The target is fibroblast growth factor 2, a signalling protein that promotes cell growth. Its binding site spans several strands and neighbouring loops, where hydrophobic side chains lie among polar and charged ones. The binder is a nanobody.

Target sequence: MAAGSITTLPALPEDGGSGAFPPGHFKDPKRLYCKNGGFFLRIHPDGRVDGVREKSDPHIKLQLQAEERGVVSIKGVCANRYLAMKEDGRLLASKCVTDECFFFERLESNNYNTYRSRKYSSWYVALKRTGQYKLGPKTGPGQKAILFLPMSAKS

Starting nanobody: EVQLVESGGGLVQPGGSLRLSCAASGFTIEYHSQSWVRQAPGKGLEWIGHILDQGSVGYNPSLKSLVTISRDNSKNTLYLQMNSLRAEDTATYYCATSHVTHSIAGIFQWGQGTTVTVSS

Structure prediction before any mutation:
């Protein structure tokens, strides 16, 4: 069974200045800036996944949510869909959380994170220099394509 | 090579104050959210508070009057100021990097911890 939400501490007061998210859920929205070509990861309302450079695009606003220590889901806030790595290495976004929607989040040197599929553990979320996503089997450690800087999406 | 190293712990009398430091290397704390977490002997982990990448600070309500979180981006260092310490504040104190707030499960990088002992 796909893992649900991890039990958390009691809800805490929101700090001022963070924006208007409901308490206890999507408090710290991010944009994921890919080092390879400078694209923000984008989740379309129809579930397509790509990259775009436009900072004002509404579909680059993402919510990272912990499943367990070092494991996150990545939800498009506007699309209301979760990023998934499929068994053939495609990236798409699903309305339902499944075991394909979870990624190991690791802080690499120089401030960038990688997001490695928990189910297909050799494959990473990646964007090509064209702005298209890179198929999982073509991804690997050391590539610029797998490096993402989480940036605040507030405002 | 990514590291968080806490310091400033030690023995303090009840009612005293301490400032803990967390020096980061291999990354820039300004681009990430940071949390302080503590663990008293024989107890579970307790979230103290966070500072978000844009600088907003939030606290565990039960500790809010006793603690202040800040950071100095030029020194790549996170701070925890603790005042009016009591014996129950005896714990190992950790700094950590996290994207989610209010959840220890969202922490993906931990320091080694620094021990604070409050004894009369």

Residues are numbered sequentially along each chain, without an antibody numbering scheme. All structures and binding effects here are computed, and none has been measured.

At the start, the binder's CDR1 loop lies against target L107 and N111, its CDR2 reaches target K30 and S152, and its CDR3 runs along target L64 to R69.

The first candidate changes I to F at position 107, in CDR3, and predicted affinity rises. The isoleucine only grazes target R69 and G70, whereas the phenylalanine rests against target F21. Pairing two aromatic rings buries hydrophobic surface, which may outweigh losses elsewhere, including the hydrogen bond from binder H99 to target N113. The mutation is kept.

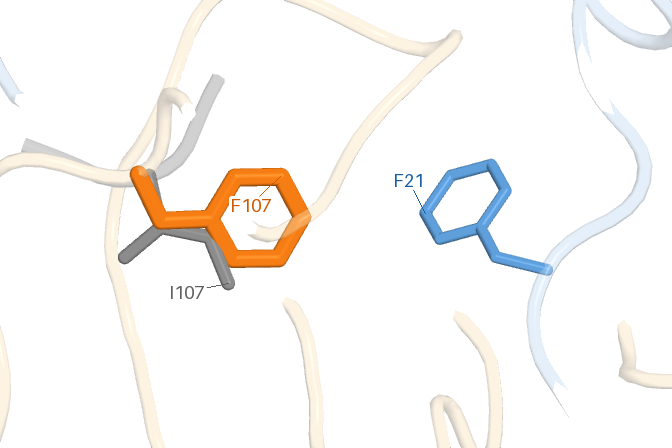
I to F at position 107 beside target F21, with the old binder laid onto the new pose, the old side chain gray, the new one orange and the target blue. The close-ups each come from a single predicted structure, whose polar contacts are dashed; the text goes by what most predictions agree on, which may be fewer bonds.

Combining D to F at position 53 with Q to Y at position 109 scores far below the best design so far. In CDR2, D53 forms a salt bridge with target K30 and a hydrogen bond to the backbone of target S152, while Q109 in CDR3 has no stable partner. The candidate cannot be placed reliably on the target. Phenylalanine can make neither of the aspartate's bonds, but either mutation could be responsible.

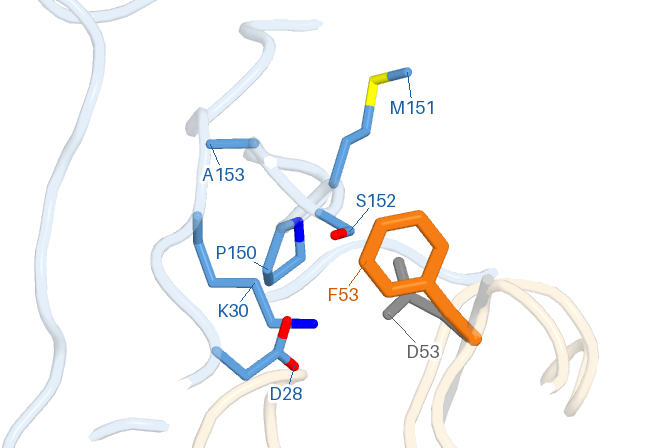
D to F at position 53, laid onto the earlier pose near target D28, K30 and S152.

With F to Y at position 27, the predicted effect is negative. Both rings sit in CDR1 against target L107, and binder A105 regains a contact with target E68. These contacts do not explain the decline.

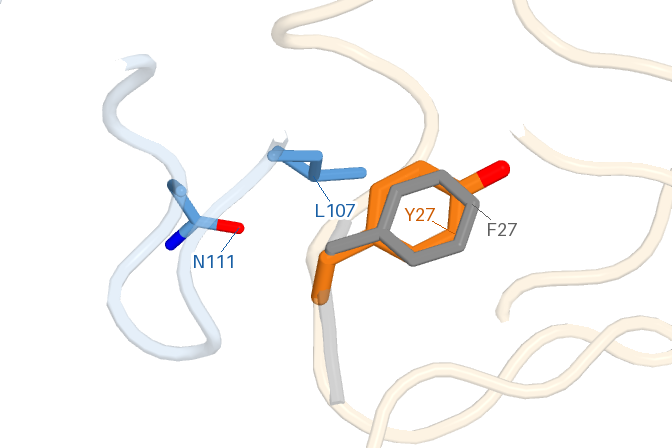
F to Y at position 27, with target L107 and N111.

Changing V to W at position 100 is predicted to impair binding severely. This CDR3 valine fits against target A66, and with tryptophan no dependable binding arrangement emerges. The large indole probably needs more room than this strand surface offers.

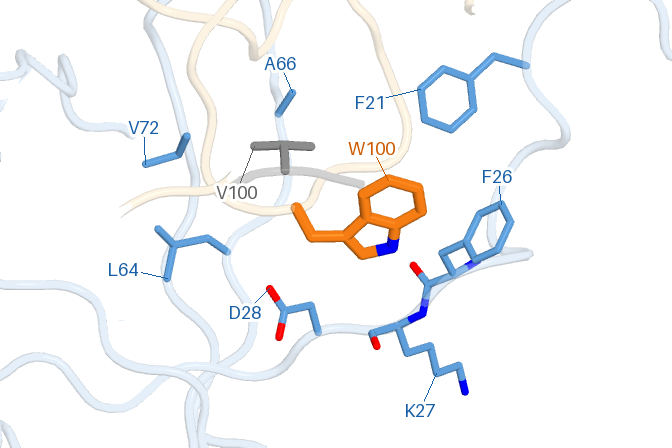
V to W at position 100, laid onto the earlier pose among target F26, L64, A66 and V72.

A candidate with F to P at position 27 and Y to R at position 59 is far inferior by the score. Beforehand, binder F27 covers target L107, and Y59 in CDR2 just brushes target F26. Afterwards, the binder's placement is uncertain. Proline removes an aromatic ring and constrains the backbone, and arginine adds a charge, but their effects cannot be separated.

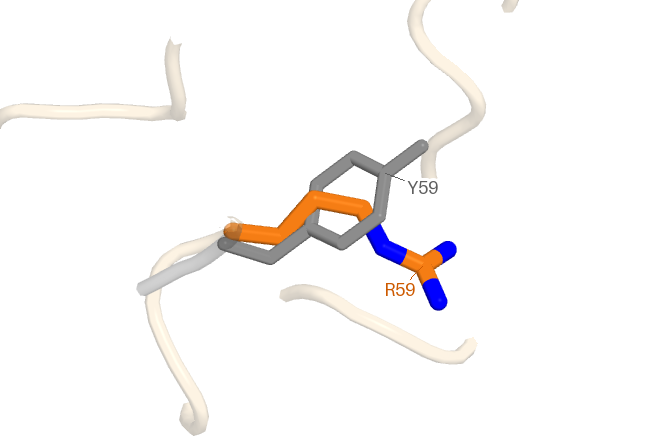
Y to R at position 59, laid onto the earlier pose, with no target residue near enough to draw.

The mutation T to I at position 28 leaves predicted affinity about the same. This CDR1 residue keeps its backbone hydrogen bond to target N111 and trades its side-chain bond for packing, while binder W110 gains contact with target L12. The threonine hydroxyl thus seems replaceable, though the mutation is not carried forward.

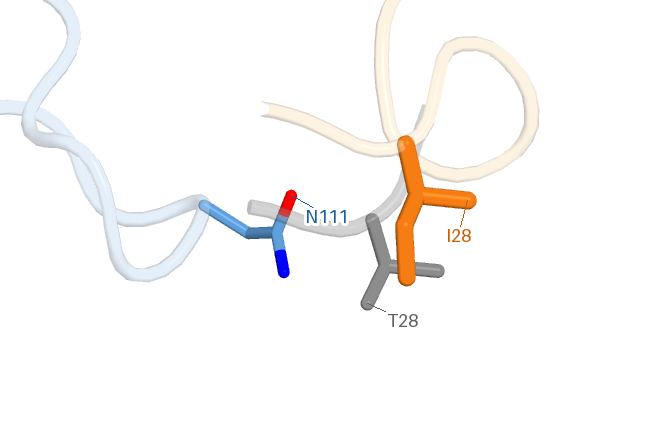
T to I at position 28, beside target N111.

Predicted affinity falls sharply with Q to W at position 109. The glutamine makes no lasting contact, yet the tryptophan candidate has no well-defined pose. No lost bond accounts for this. Added bulk may disturb CDR3 or its approach to the target, which would also fit the earlier candidate with tyrosine here.

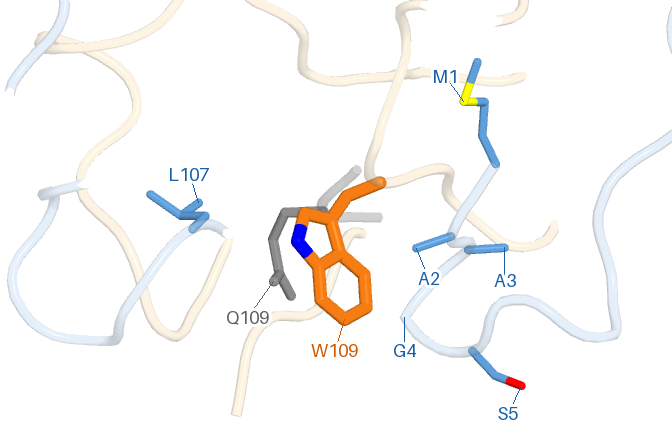
Q to W at position 109, with target M1 to S5 and L107.

Together, T to D at position 28 and F to L at position 108 score far above the best design so far. Binder D28 keeps both hydrogen bonds to target N111 and also packs against it. In CDR3, F108 lay against target E105 and L107, whereas L108 meets target E105 and R106 and bonds through its backbone to target R69.

The whole binder shifts as well. Its framework residues W47 and P61 reach target H25, and its Y94 reaches target P13. Binder A105 loses its backbone bond with target R69, but binder D53 is no longer close to the like charge of target D28. Broader packing and less repulsion plausibly explain the gain, although neither mutation can be credited alone. Both are kept.

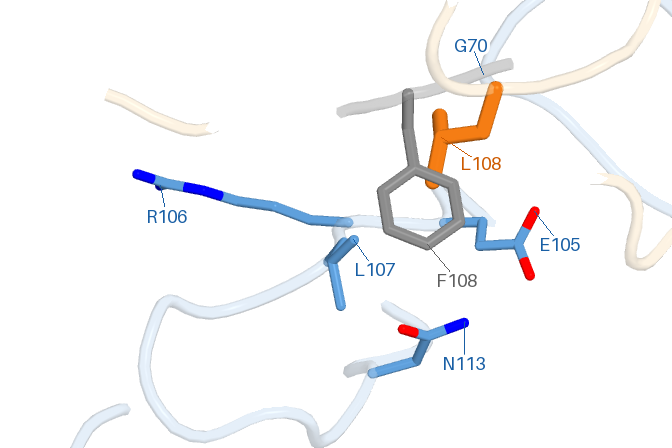
F to L at position 108, with target E105, R106 and L107.

For H to W at position 32 with Q to L at position 54, the predicted effect is strongly negative. In CDR1, H32 bonds to the backbone of target N111. Tryptophan also bonds to that residue and spreads over target L107, N113 and P150. In CDR2, leucine loses the glutamine's faint contact with the target's C-terminal end. The pose moves, breaking hydrogen bonds from binder S33 to target K30 and from binder D53 to target S152. More contact at one residue can evidently come with a poorer fit overall.

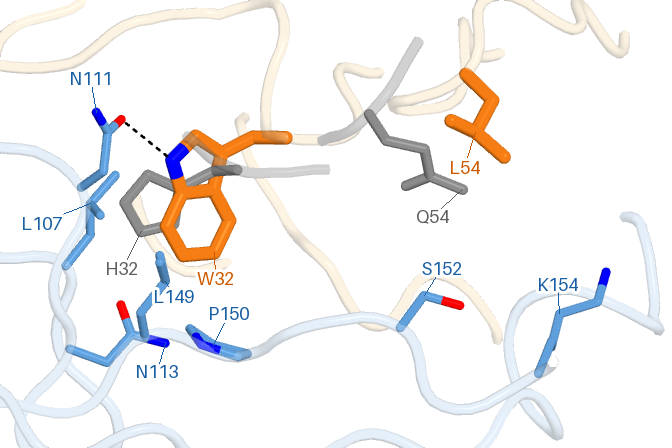
H to W at position 32 and Q to L at position 54, with target L107, N111, P150 and S152.

The candidate carrying D to K at position 53 is greatly inferior by the score. The aspartate nestles against target M151 and S152 and bonds to the latter's backbone, while the lysine candidate cannot be positioned with confidence. A longer, positive side chain near target K30 is a likely cause.

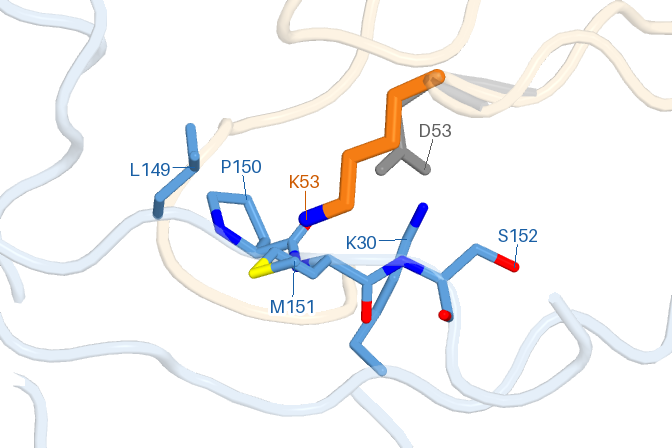
D to K at position 53, laid onto the earlier pose near target K30, M151 and S152.

With G to D at position 26, the predicted effect is neutral. The CDR1 glycine skims target S109, and the aspartate only skims target E108 and S109. This position appears to lie at the rim, where a charge can stay in water. Glycine is retained.

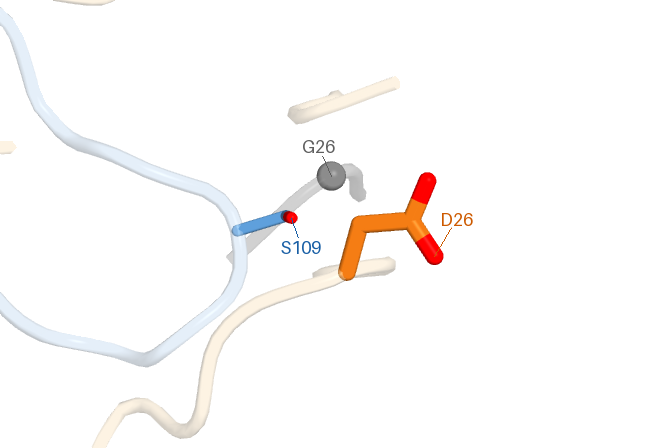
G to D at position 26, beside target S109.

Changing L to T at position 108 is predicted to impair binding. The backbone bond to target R69 survives, but packing against target E105 and R106 is lost. Elsewhere, binder T101 loses a backbone bond with target L64, and binder D53 again approaches target D28. Charged side chains have hydrocarbon stems, and leucine probably covers these better than the shorter, polar threonine.

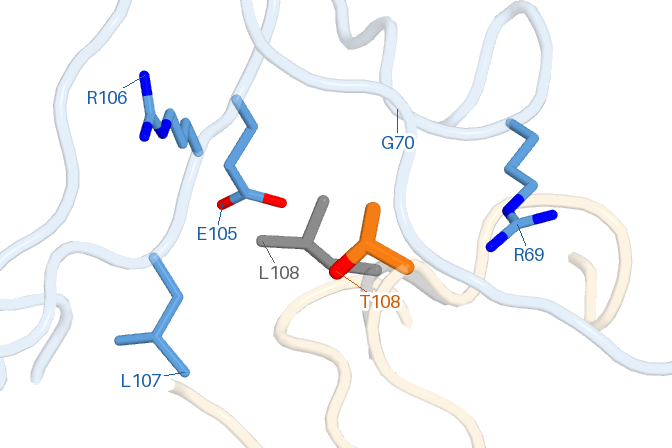
L to T at position 108, with target R69, E105 and R106.

When D to N at position 53 accompanies V to A at position 100, predicted affinity falls steeply. The original residues contact target M151 and S152, and target L64 and A66, respectively, and the new candidate has no trustworthy pose. Asparagine removes a charge and alanine removes hydrophobic surface, so either or both may matter.

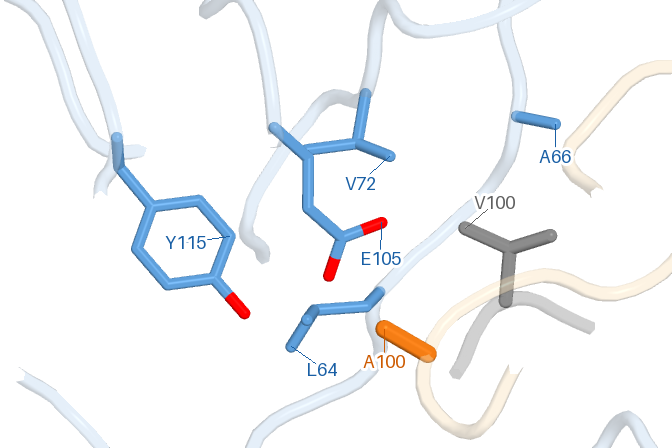
V to A at position 100, with target L64, A66 and V72.

The mutation F to Y at position 27, now made in the binder carrying D28 and L108, scores above the best design so far and is kept. The ring still lies against target L107. Binder T101 gains a backbone bond with target A66 and loses contact with target D28, while binder W47 leaves target H25. The same mutation was unfavourable earlier, so its effect seems to depend on the surrounding sequence and pose. Its own contact explains neither result.

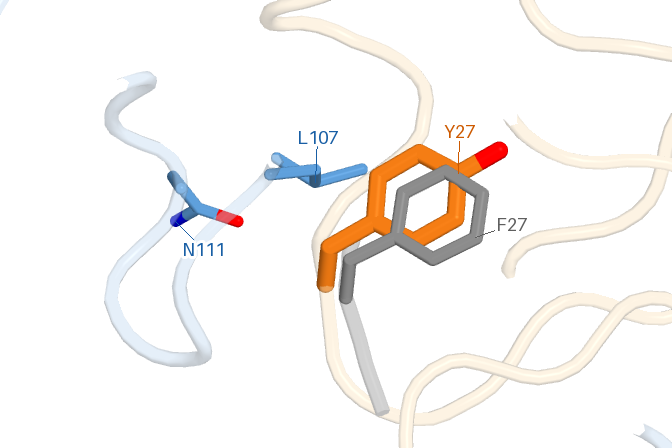
F to Y at position 27, shown with target L107 and N111.

Shortening I to V at position 104 has a large negative predicted effect. The CDR3 isoleucine spans target G19, A20 and F21, whereas valine reaches only the latter two. Binder T101 also loses its backbone bond with target A66, and binder Y31 and L108 lose packing, although binder W47 gains a backbone bond with target A20. One extra carbon may help seat the whole loop.

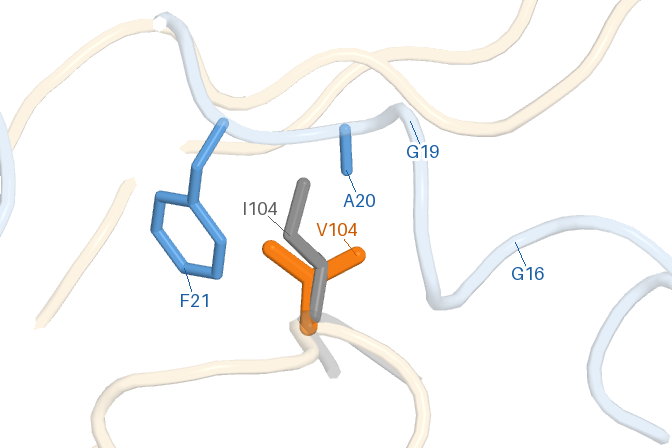
I to V at position 104, with target G19, A20 and F21.

The best design overall carries F to Y at position 27, T to D at position 28, I to F at position 107 and F to L at position 108. It is far superior to the start by the score, and its interface is predicted with confidence.

Final sequence: EVQLVESGGGLVQPGGSLRLSCAASGYDIEYHSQSWVRQAPGKGLEWIGHILDQGSVGYNPSLKSLVTISRDNSKNTLYLQMNSLRAEDTATYYCATSHVTHSIAGFLQWGQGTTVTVSS

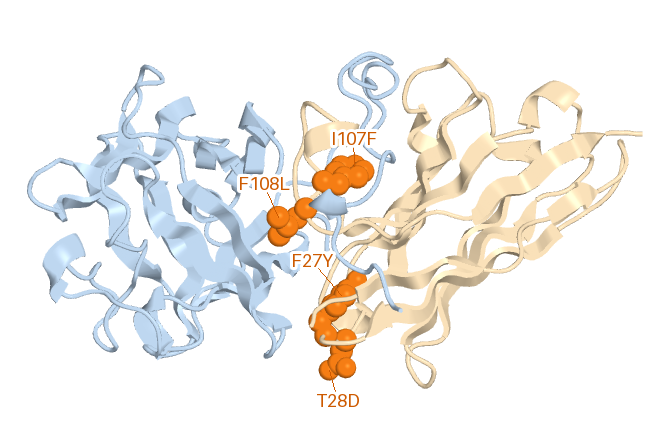
The whole final complex, with the target pale blue, the binder pale orange and the side chains that differ from the start as orange spheres.

Against this target, the predictions favour a CDR3 with closely sized hydrophobic side chains: V100 against target L64 and A66, I104 and F107 around target F21, and L108 along target E105 to L107. Binder T101 adds backbone bonds to the target strand. In CDR1 they favour an aromatic ring at position 27 over target L107, with tyrosine preferred only in the later setting, and hydrogen bonds to target N111 from binder D28 and H32. In CDR2 they favour aspartate at position 53, beside target K30 and S152.

The predictions argue against a positive charge at binder position 53, tryptophan at 100 or 109, and smaller side chains in place of I104 or L108. They also suggest retesting a conservative mutation after the pose has moved.